# Substitutions in a minibinder against a single-stranded DNA-binding protein

A methionine on a β-strand lay at the heart of the modelled site on the target, the single-stranded DNA-binding protein of Tremblaya princeps. All structures and binding outcomes here were computed, and experiments might show something different.

Target sequence: MSSSINKATIIGNLGIDPMHGTLDNGTAVANIRVATTERYRDRSTGELKEATEWHNVVLFGRLAEACRRMLRRGTCVYVEGRIRTRRWRGRDGAERYTTEIVGSVLRVLCGGRDRLGASEPHALAWVAEHGK

Starting binder, 63 residues: EYRVEFNEPFPFVHGYDYVVDAWFKREGDREILVVRLKNADGNSITLYIPAEWMEFVTIIEEE

Folding the sequences together gives this model.
């Protein structure tokens, strides 16, 4: 039996249009940047503040195809997946690390492709995930 | 011809280090950078990079 769990769940908005790709074998890939915003009170001033965290989400196959059809800057999404940190080397020789969510569930909550600038009306859009 | 370098961090498929081809394509009212990359095993990926991702990309024109 596995002794660990690796799962991330977020709801947030795309900050930029998705990037798409296609592998040699025809498999679609997509990368999206999802913003989540936390509101809190600043202890030093008493004012309400916001903190935004940016998440890199990688999608493959049918999820990437759904992303291409349905997602744009501003789209609100629900994402489940696993956290993955990959190492790569820049041209300057420095090692760099990128942390991403490898998506397994993607749902459009509002502001999909067929609505310009809209985060409303709130609509649940279902993108079925299958194991293949 | 173009050489494309990805600024840290560019979230895409690991290990594709060789630019095979790069060109611009118009999609609607937006210009898209299309890049074909190859890994050490000879497998390739084609990326469609919209304008808002360009802050993560450096484009160098070469002879």
């Amino acid at each position: 039996m596995s002794s660990s769990i690796n799962k991330a769940t977020i709801i947030g908005n795309l900050g930029i249009d998705p990037m798409h790709g296609t592998l040699d074998n025809g498999t679609a890939v997509a990368n999206i940047r999802v913003a989540t915003t936390e509101r809190y009170r600043d202890r030093s001033t008493g004012e309400l503040k916001e903190a935004t965290e940016w998440h890199n989400v990688v999608l493959f196959g049918r999820l990437a195809e759904a992303c291409r059809r349905m997602l744009r800057r501003g789209t609100c999404v629900y994402v489940e997946g696993r956290i993955r940190t990959r190492r790569w080397r820049g041209r300057d020789g420095a090692e760099r690390y990128t942390t991403e969510i490898v998506g397994s569930v993607l749902r459009v909550l509002c502001g999909g492709r067929d609505r310009l600038g809209a985060s409303e009306p709130h609509a649940l859009a279902w993108v079925a995930e299958h194991g293949k | 011809e173009y050489r494309v370098e990805f600024n840290e961090p560019f979230p895409f498929v690991h290990g594709y280090d060789y630019v095979v081809d790069a060109w611009f394509k118009r999609e609607g009212d937006r210009e898209i950078l299309v890049v074909r990359l190859k890994n050490a095993d000879g497998n390739s990926i084609t990326l469609y990079i919209p304008a808002e991702w360009m802050e993560f990309v450096t484009i160098i024109e070469e002879e």

The binder's fourth strand paired with target His20, Thr22 and Asp24, while binder Phe10, Ile49, Pro50 and Trp53 gathered around target Met19. Each design was compared with the best so far, called the working design. All substitutions were in the binder, and target residues are marked as such.

## Glu8Phe, Asn43Tyr, Ser44Asp and Thr46Ser

Phenylalanine in place of Glu8, tyrosine in place of Asn43, aspartate in place of Ser44 and serine in place of Thr46 ranked worse than the start. The variant could not be placed reliably. Glu8 had rested against target Trp88 and Arg96, and Ser44 had hydrogen-bonded to target Asp24. An aspartate facing Asp24 may have been repelled, although no substitution was isolated.

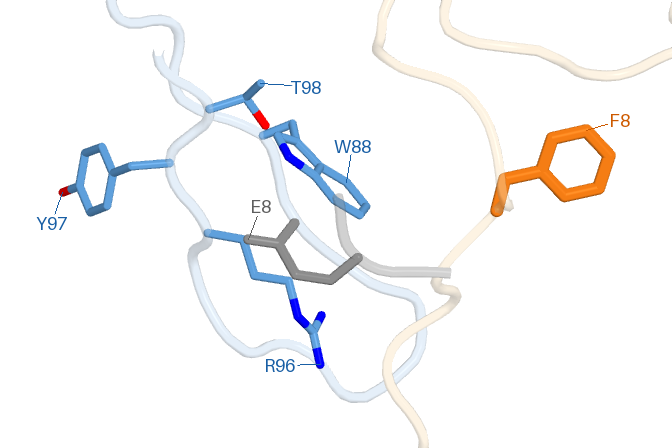
Phenylalanine in place of Glu8, overlaid on the earlier pose near target Trp88 and Arg96, with the old side chain gray, the new one orange and target residues blue. The close-ups each come from a single predicted structure, whose polar contacts are dashed; only those that persist from model to model count as bonds in the text.

## Pro11Glu, Ile45Leu, Tyr48Glu and Met54Trp

Glutamate in place of Pro11, leucine in place of Ile45, glutamate in place of Tyr48 and tryptophan in place of Met54 gave a better predicted binder, which became the working design. Pro11 had only grazed the target. Glu11 formed salt bridges with target Arg84 and Arg86, lay against target Phe60 and hydrogen-bonded through its backbone to target Glu100, despite their like charges.

Glu48 kept the backbone bond to target His20 and traded packing there for a salt bridge with target Arg68. Leu45 preserved the contact with target Leu23, and position 54 stayed off the interface. Pairing acids with arginines plausibly helped, but the gain belonged to the whole set.

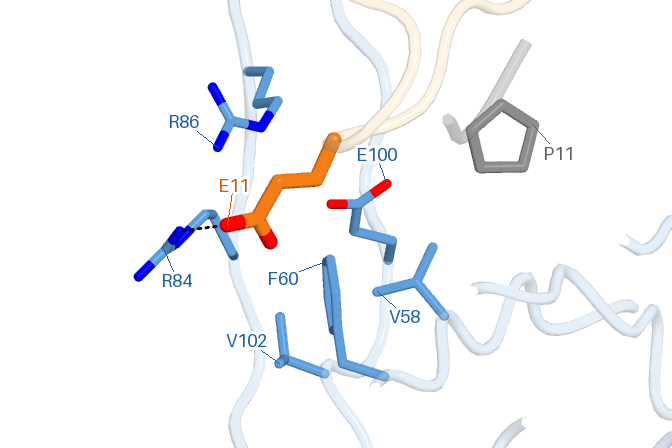
Glutamate in place of Pro11 near target Phe60, Arg84, Arg86 and Glu100, with the old binder overlaid on the new pose.

## Tyr16Asn

Asparagine in place of Tyr16 ranked far worse than the working design. No dependable pose emerged. This loop tyrosine had only brushed target Leu23, so its contacts did not explain the loss; its ring may have supported the binder's own structure.

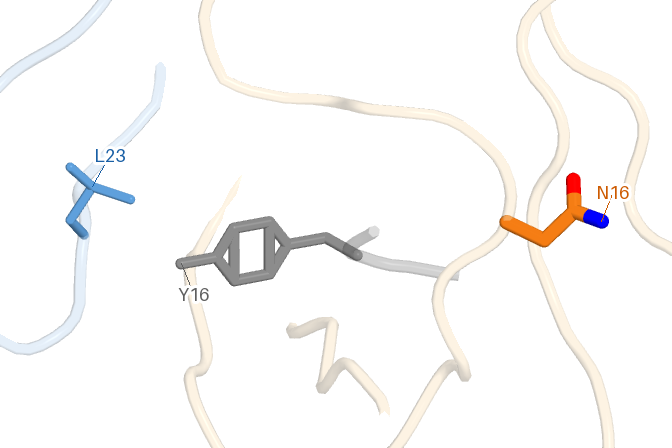
Asparagine in place of Tyr16, overlaid on the earlier pose beside target Leu23.

## Glu61Lys

Lysine in place of Glu61 left the ranking essentially unchanged and was not kept. Neither residue, on the fifth strand, held a lasting target contact. Elsewhere, Glu11 gained packing against target Arg84, and Ile60 lost it against target Arg91.

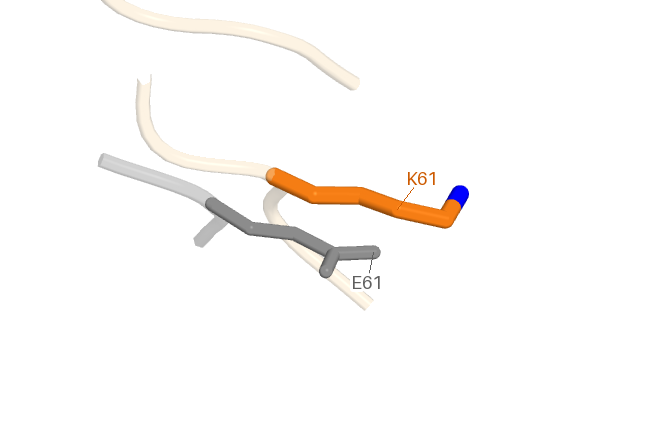
Lysine in place of Glu61, with no target residue near enough to draw.

## Phe6Leu, Glu11Ala, Phe12Leu and Ile60Pro

Leucine in place of both Phe6 and Phe12, alanine in place of Glu11 and proline in place of Ile60 made a far poorer predicted binder. Its placement was uncertain. Phe6 had touched target Met19, and Phe12 had covered target Val29, Ala30, Asn31, Val58 and Phe60. Smaller side chains there, removal of the Glu11 charge or proline within a strand could each have contributed.

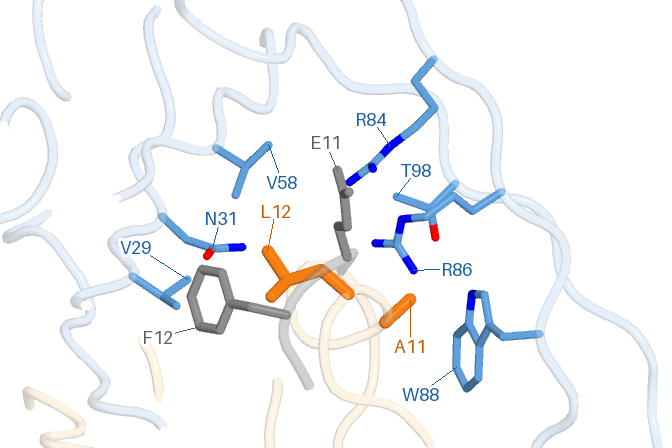
Leucine in place of Phe12 and alanine in place of Glu11, near target Val29, Val58, Arg84 and Arg86.

## Glu5Asp, Arg30Lys, Glu48His and Glu52Trp

With aspartate in place of Glu5, lysine in place of Arg30, histidine in place of Glu48 and tryptophan in place of Glu52, the design ranked far worse. It had no trustworthy pose. Arg30, Glu48 and Glu52 had formed salt bridges with target Asp17, Arg68 and Arg73, respectively, so removing two of those charges was a likely cost.

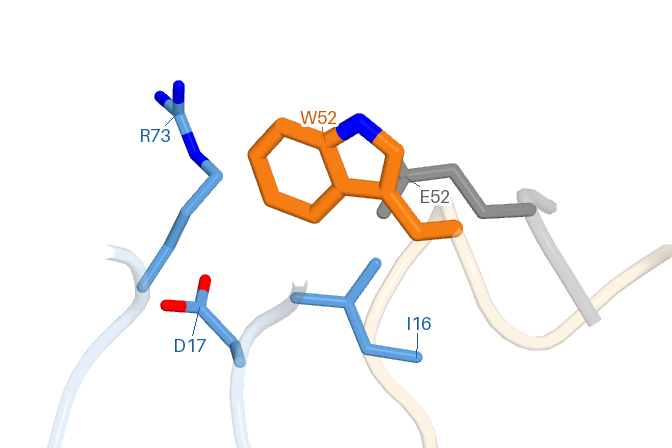
Tryptophan in place of Glu52, near target Ile16, Asp17 and Arg73.

## Pro9Val, Tyr16His, Arg30His and Glu52Pro

Valine in place of Pro9, histidine in place of both Tyr16 and Arg30, and proline in place of Glu52 produced a far poorer predicted binder. The complex was not modelled with confidence. Pro9 had lain against target Trp88, and the charged partners of target Asp17 and Arg73 were now gone. Losing Tyr16, already costly with asparagine, may also have mattered.

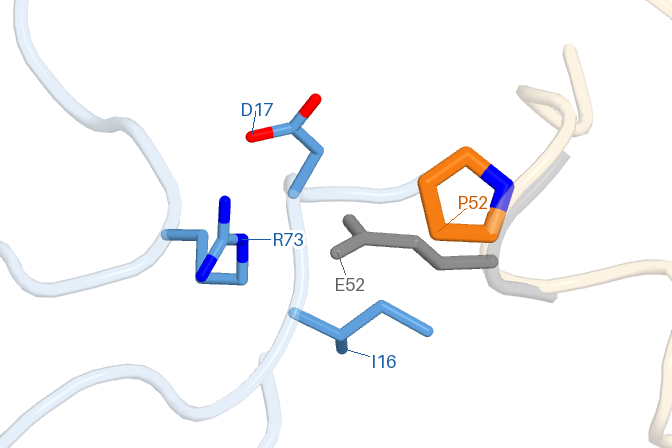
Proline in place of Glu52, near target Ile16, Asp17 and Arg73.

## Tyr16Phe, Thr46Gln, Leu47Tyr and Ile60Trp

Phenylalanine in place of Tyr16, glutamine in place of Thr46, tyrosine in place of Leu47 and tryptophan in place of Ile60 ranked worse. The new contacts could not be assigned. Thr46 had paired with the backbone of target Thr22, while Leu47 and Ile60 had touched target Met19 and Arg91, respectively. Bulkier residues may have crowded the paired strands.

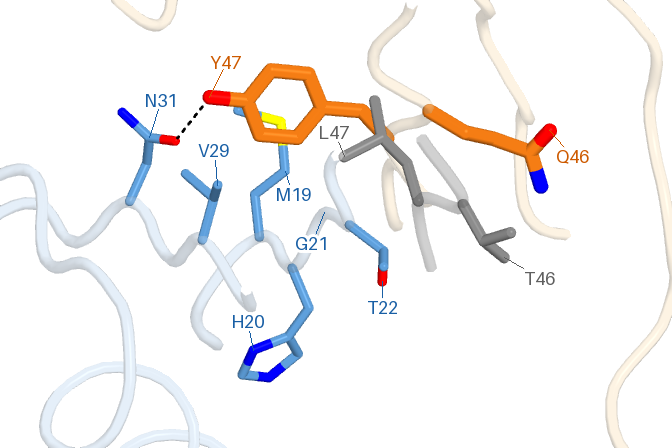
Tyrosine in place of Leu47 and glutamine in place of Thr46, along target Met19 to Thr22.

## Phe12Trp

Tryptophan in place of Phe12 yielded a poorer predicted binder. The larger ring kept target Val29 and Asn31, hydrogen-bonded to the latter and reached target Met19 and Gly21, but left target Ala30, Val58 and Phe60. Binder Phe10 and Glu11 also lost their contacts with those last two. The new hydrogen bond apparently did not repay the loss of hydrophobic packing.

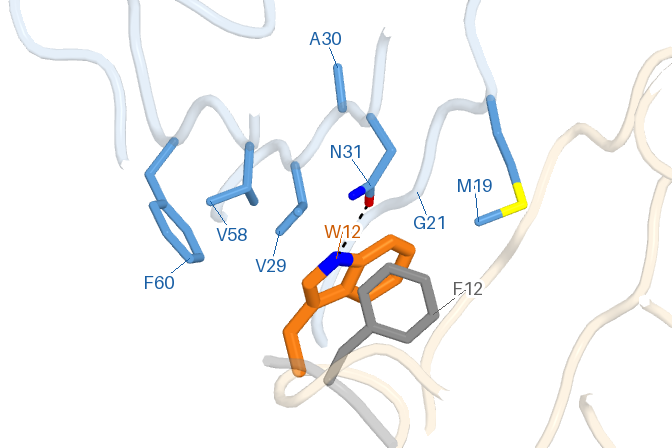
Tryptophan in place of Phe12, among target Met19, Val29, Asn31, Val58 and Phe60.

## Asn7Leu, Phe10Ala, Phe24Ile and Glu62Ile

Leucine in place of Asn7, alanine in place of Phe10 and isoleucine in place of both Phe24 and Glu62 ranked better, and all were carried forward. Phe10 had pressed against target Met19, Asn31 and Val58. Ala10 only skimmed the first two, and the other new residues made no stable target contact.

The pose moved, bringing Pro9 to target Asn31 and Arg33 and Glu8 to target Thr98, while some packing on target Met19, Phe60 and Trp88 was lost. A smaller residue may have let the loop reseat, but its effect was not tested alone.

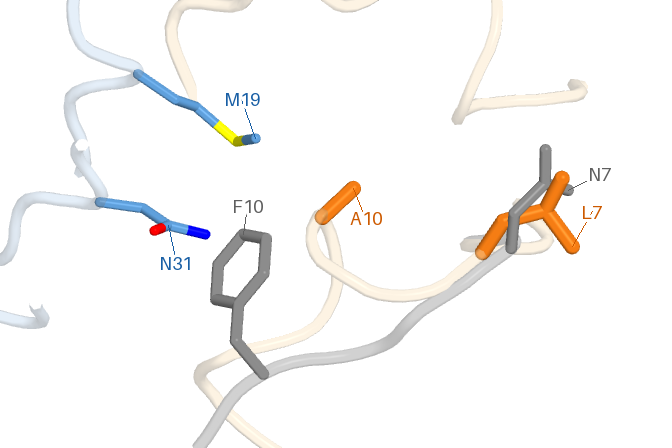
Alanine in place of Phe10 and leucine in place of Asn7, with target Met19 and Asn31 and the old binder overlaid on the new pose.

## Glu61Lys

Lysine in place of Glu61 now made a far better predicted binder, which became the working design. Position 61 still had no lasting target contact, but the pose moved again. Glu8 left target Thr98 and formed a salt bridge with target Arg33, Phe6 regained target Met19, and Pro9 returned to target Trp88. Since the same substitution had been neutral earlier, its benefit seemed indirect and dependent on the intervening substitutions.

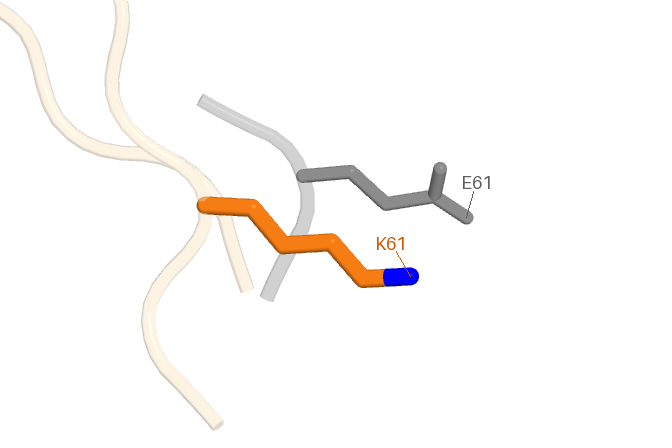
Lysine in place of Glu61, with no target residue within drawing range.

## Leu7Phe, Glu8Gln, Glu27Ser and Leu47Phe

Phenylalanine in place of both Leu7 and Leu47, glutamine in place of Glu8 and serine in place of Glu27 ranked far worse. No reliable complex was obtained. Glu8 had bridged to target Arg33 and hydrogen-bonded to target Asn56, whereas the other positions had little or no contact. Neutralizing Glu8 was one plausible cause, and bulk at position 47 another.

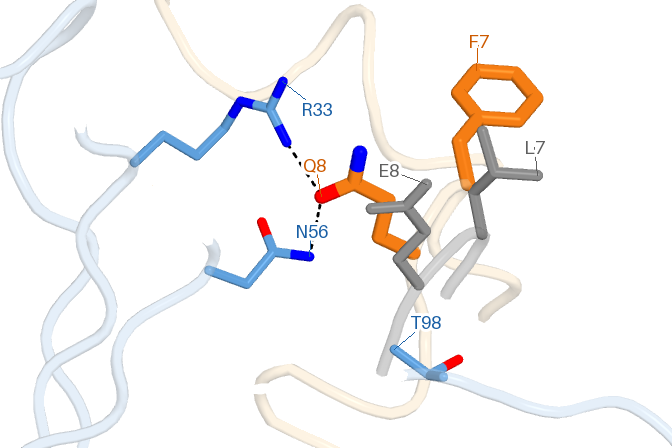
Glutamine in place of Glu8 and phenylalanine in place of Leu7, near target Arg33, Asn56 and Thr98.

## Thr46His, Glu48Leu, Pro50Lys and Glu52Asp

The design with histidine in place of Thr46, leucine in place of Glu48, lysine in place of Pro50 and aspartate in place of Glu52 was a far poorer predicted binder. Its pose remained unresolved. Pro50 had fitted against target Asp17, Pro18 and Met19. Leucine could not form a salt bridge with target Arg68, and the shorter aspartate may have fallen short of target Arg73.

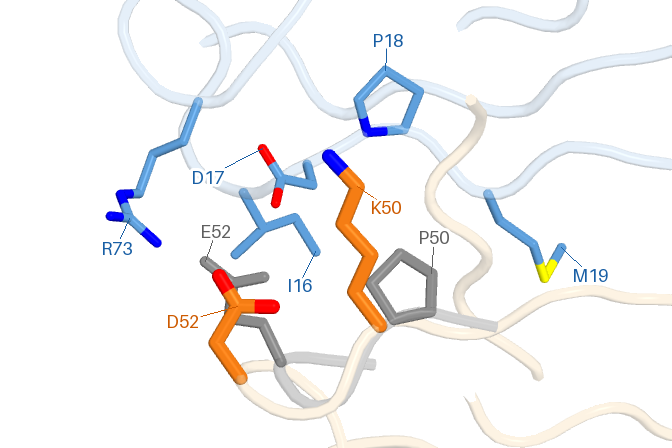
Aspartate in place of Glu52 and lysine in place of Pro50, overlaid on the earlier pose near target Ile16 to Met19 and Arg73.

## Glu48Tyr

Tyrosine in place of Glu48, a return to the starting residue, ranked worse. The backbone bond to target His20 survived and the ring settled against that histidine, but the salt bridge to target Arg68 disappeared. His14 also lost target Trp88. This single substitution suggested that charge pairing served position 48 better than aromatic packing.

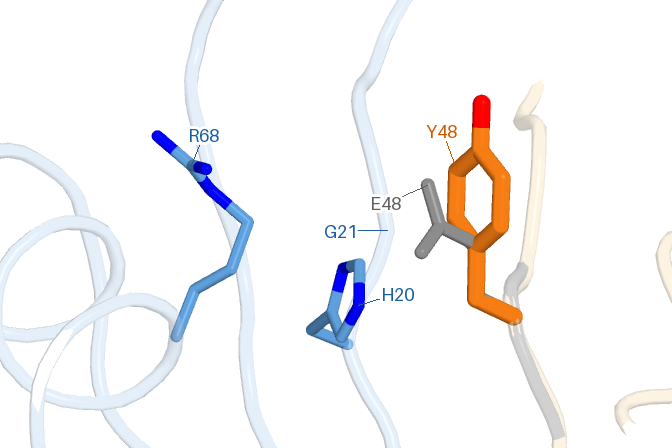
Tyrosine in place of Glu48, near target His20, Gly21 and Arg68.

## Phe6Asp, Pro9Leu, Ala10Pro and Glu11Pro

Aspartate in place of Phe6, leucine in place of Pro9 and proline in place of both Ala10 and Glu11 ranked far worse. In an altered pose, position 6 left target Met19 for a salt bridge with target Arg91, and both new prolines lay against target Trp88. These contacts apparently could not offset the losses, which included the salt bridges to target Arg33 and Arg84. Proline also lacks a backbone hydrogen to donate.

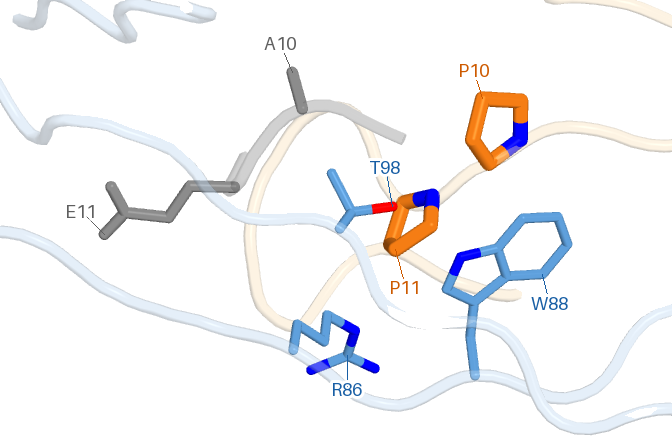
Prolines in place of Glu11 and Ala10 near target Arg86, Trp88 and Thr98, with the old binder overlaid on the new pose.

## Glu27Gln, Arg30Ile, Glu52Arg and Ile60Lys

Glutamine in place of Glu27, isoleucine in place of Arg30, arginine in place of Glu52 and lysine in place of Ile60 gave a far poorer predicted binder. Arg52 still touched target Ile16, but the salt bridges from positions 30 and 52 to target Asp17 and Arg73 were lost. That probably outweighed a new bridge between the binder's own Asp17 and target Arg91.

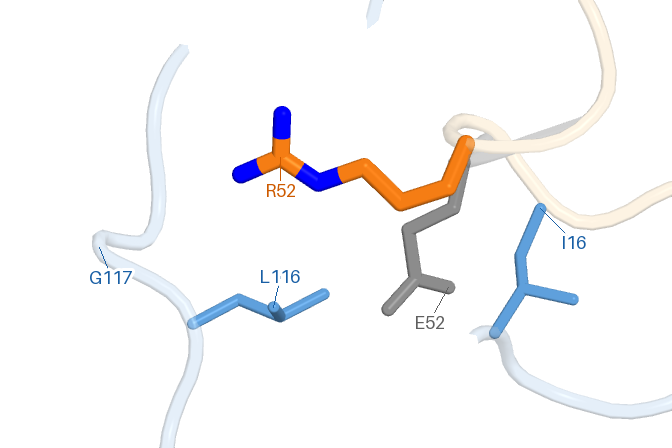
Arginine in place of Glu52 near target Ile16, Leu116 and Gly117, with the old binder overlaid on the new pose.

## Tyr16Asn

Asparagine in place of Tyr16 again ranked far worse. The tyrosine had by now settled against target Leu23, and without it the binder could not be positioned reliably. Because the earlier loss had occurred with hardly any such contact, a role in shaping the loop remained plausible.

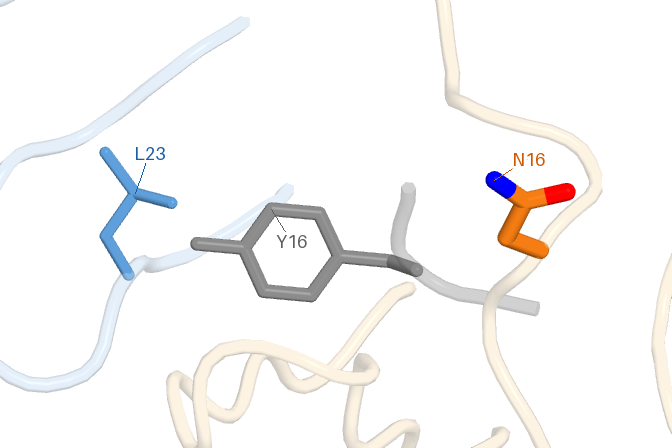
Asparagine in place of Tyr16, laid onto the working design's pose next to target Leu23.

## The resulting design

The best design arose when lysine in place of Glu61 joined Leu7, Ala10, Glu11, Ile24, Leu45, Glu48, Trp54 and Ile62. It was a far better predicted binder than the start, with a confidently modelled interface.

Final sequence: EYRVEFLEPAEFVHGYDYVVDAWIKREGDREILVVRLKNADGNSLTLEIPAEWWEFVTIIKIE

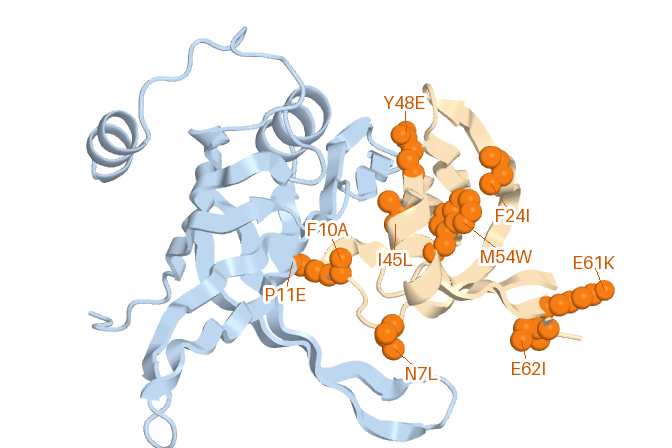
The whole final complex, with the target pale blue, the binder pale orange and side chains that differ from the start as orange spheres.

## What the predictions favored

The predictions favored a strand paired through binder positions 44, 46 and 48 with target Asp24, Thr22 and His20, together with nonpolar cover for target Met19 from Phe6, Phe12, Ile49, Pro50 and Trp53. Single substitutions supported phenylalanine over tryptophan at 12, tyrosine over asparagine at 16 and glutamate over tyrosine at 48. Lysine at 61 helped only in the later background.

Less directly, grouped substitutions pointed to glutamates at 8, 11 and 52 facing target Arg33, Arg84 and Arg73, to arginine at 30 facing target Asp17, and to alanine being sufficient at 10. The predictions disfavored designs that removed or reversed these charges, added bulk at 46 and 47, set an acid opposite target Asp24 or put prolines at both 10 and 11.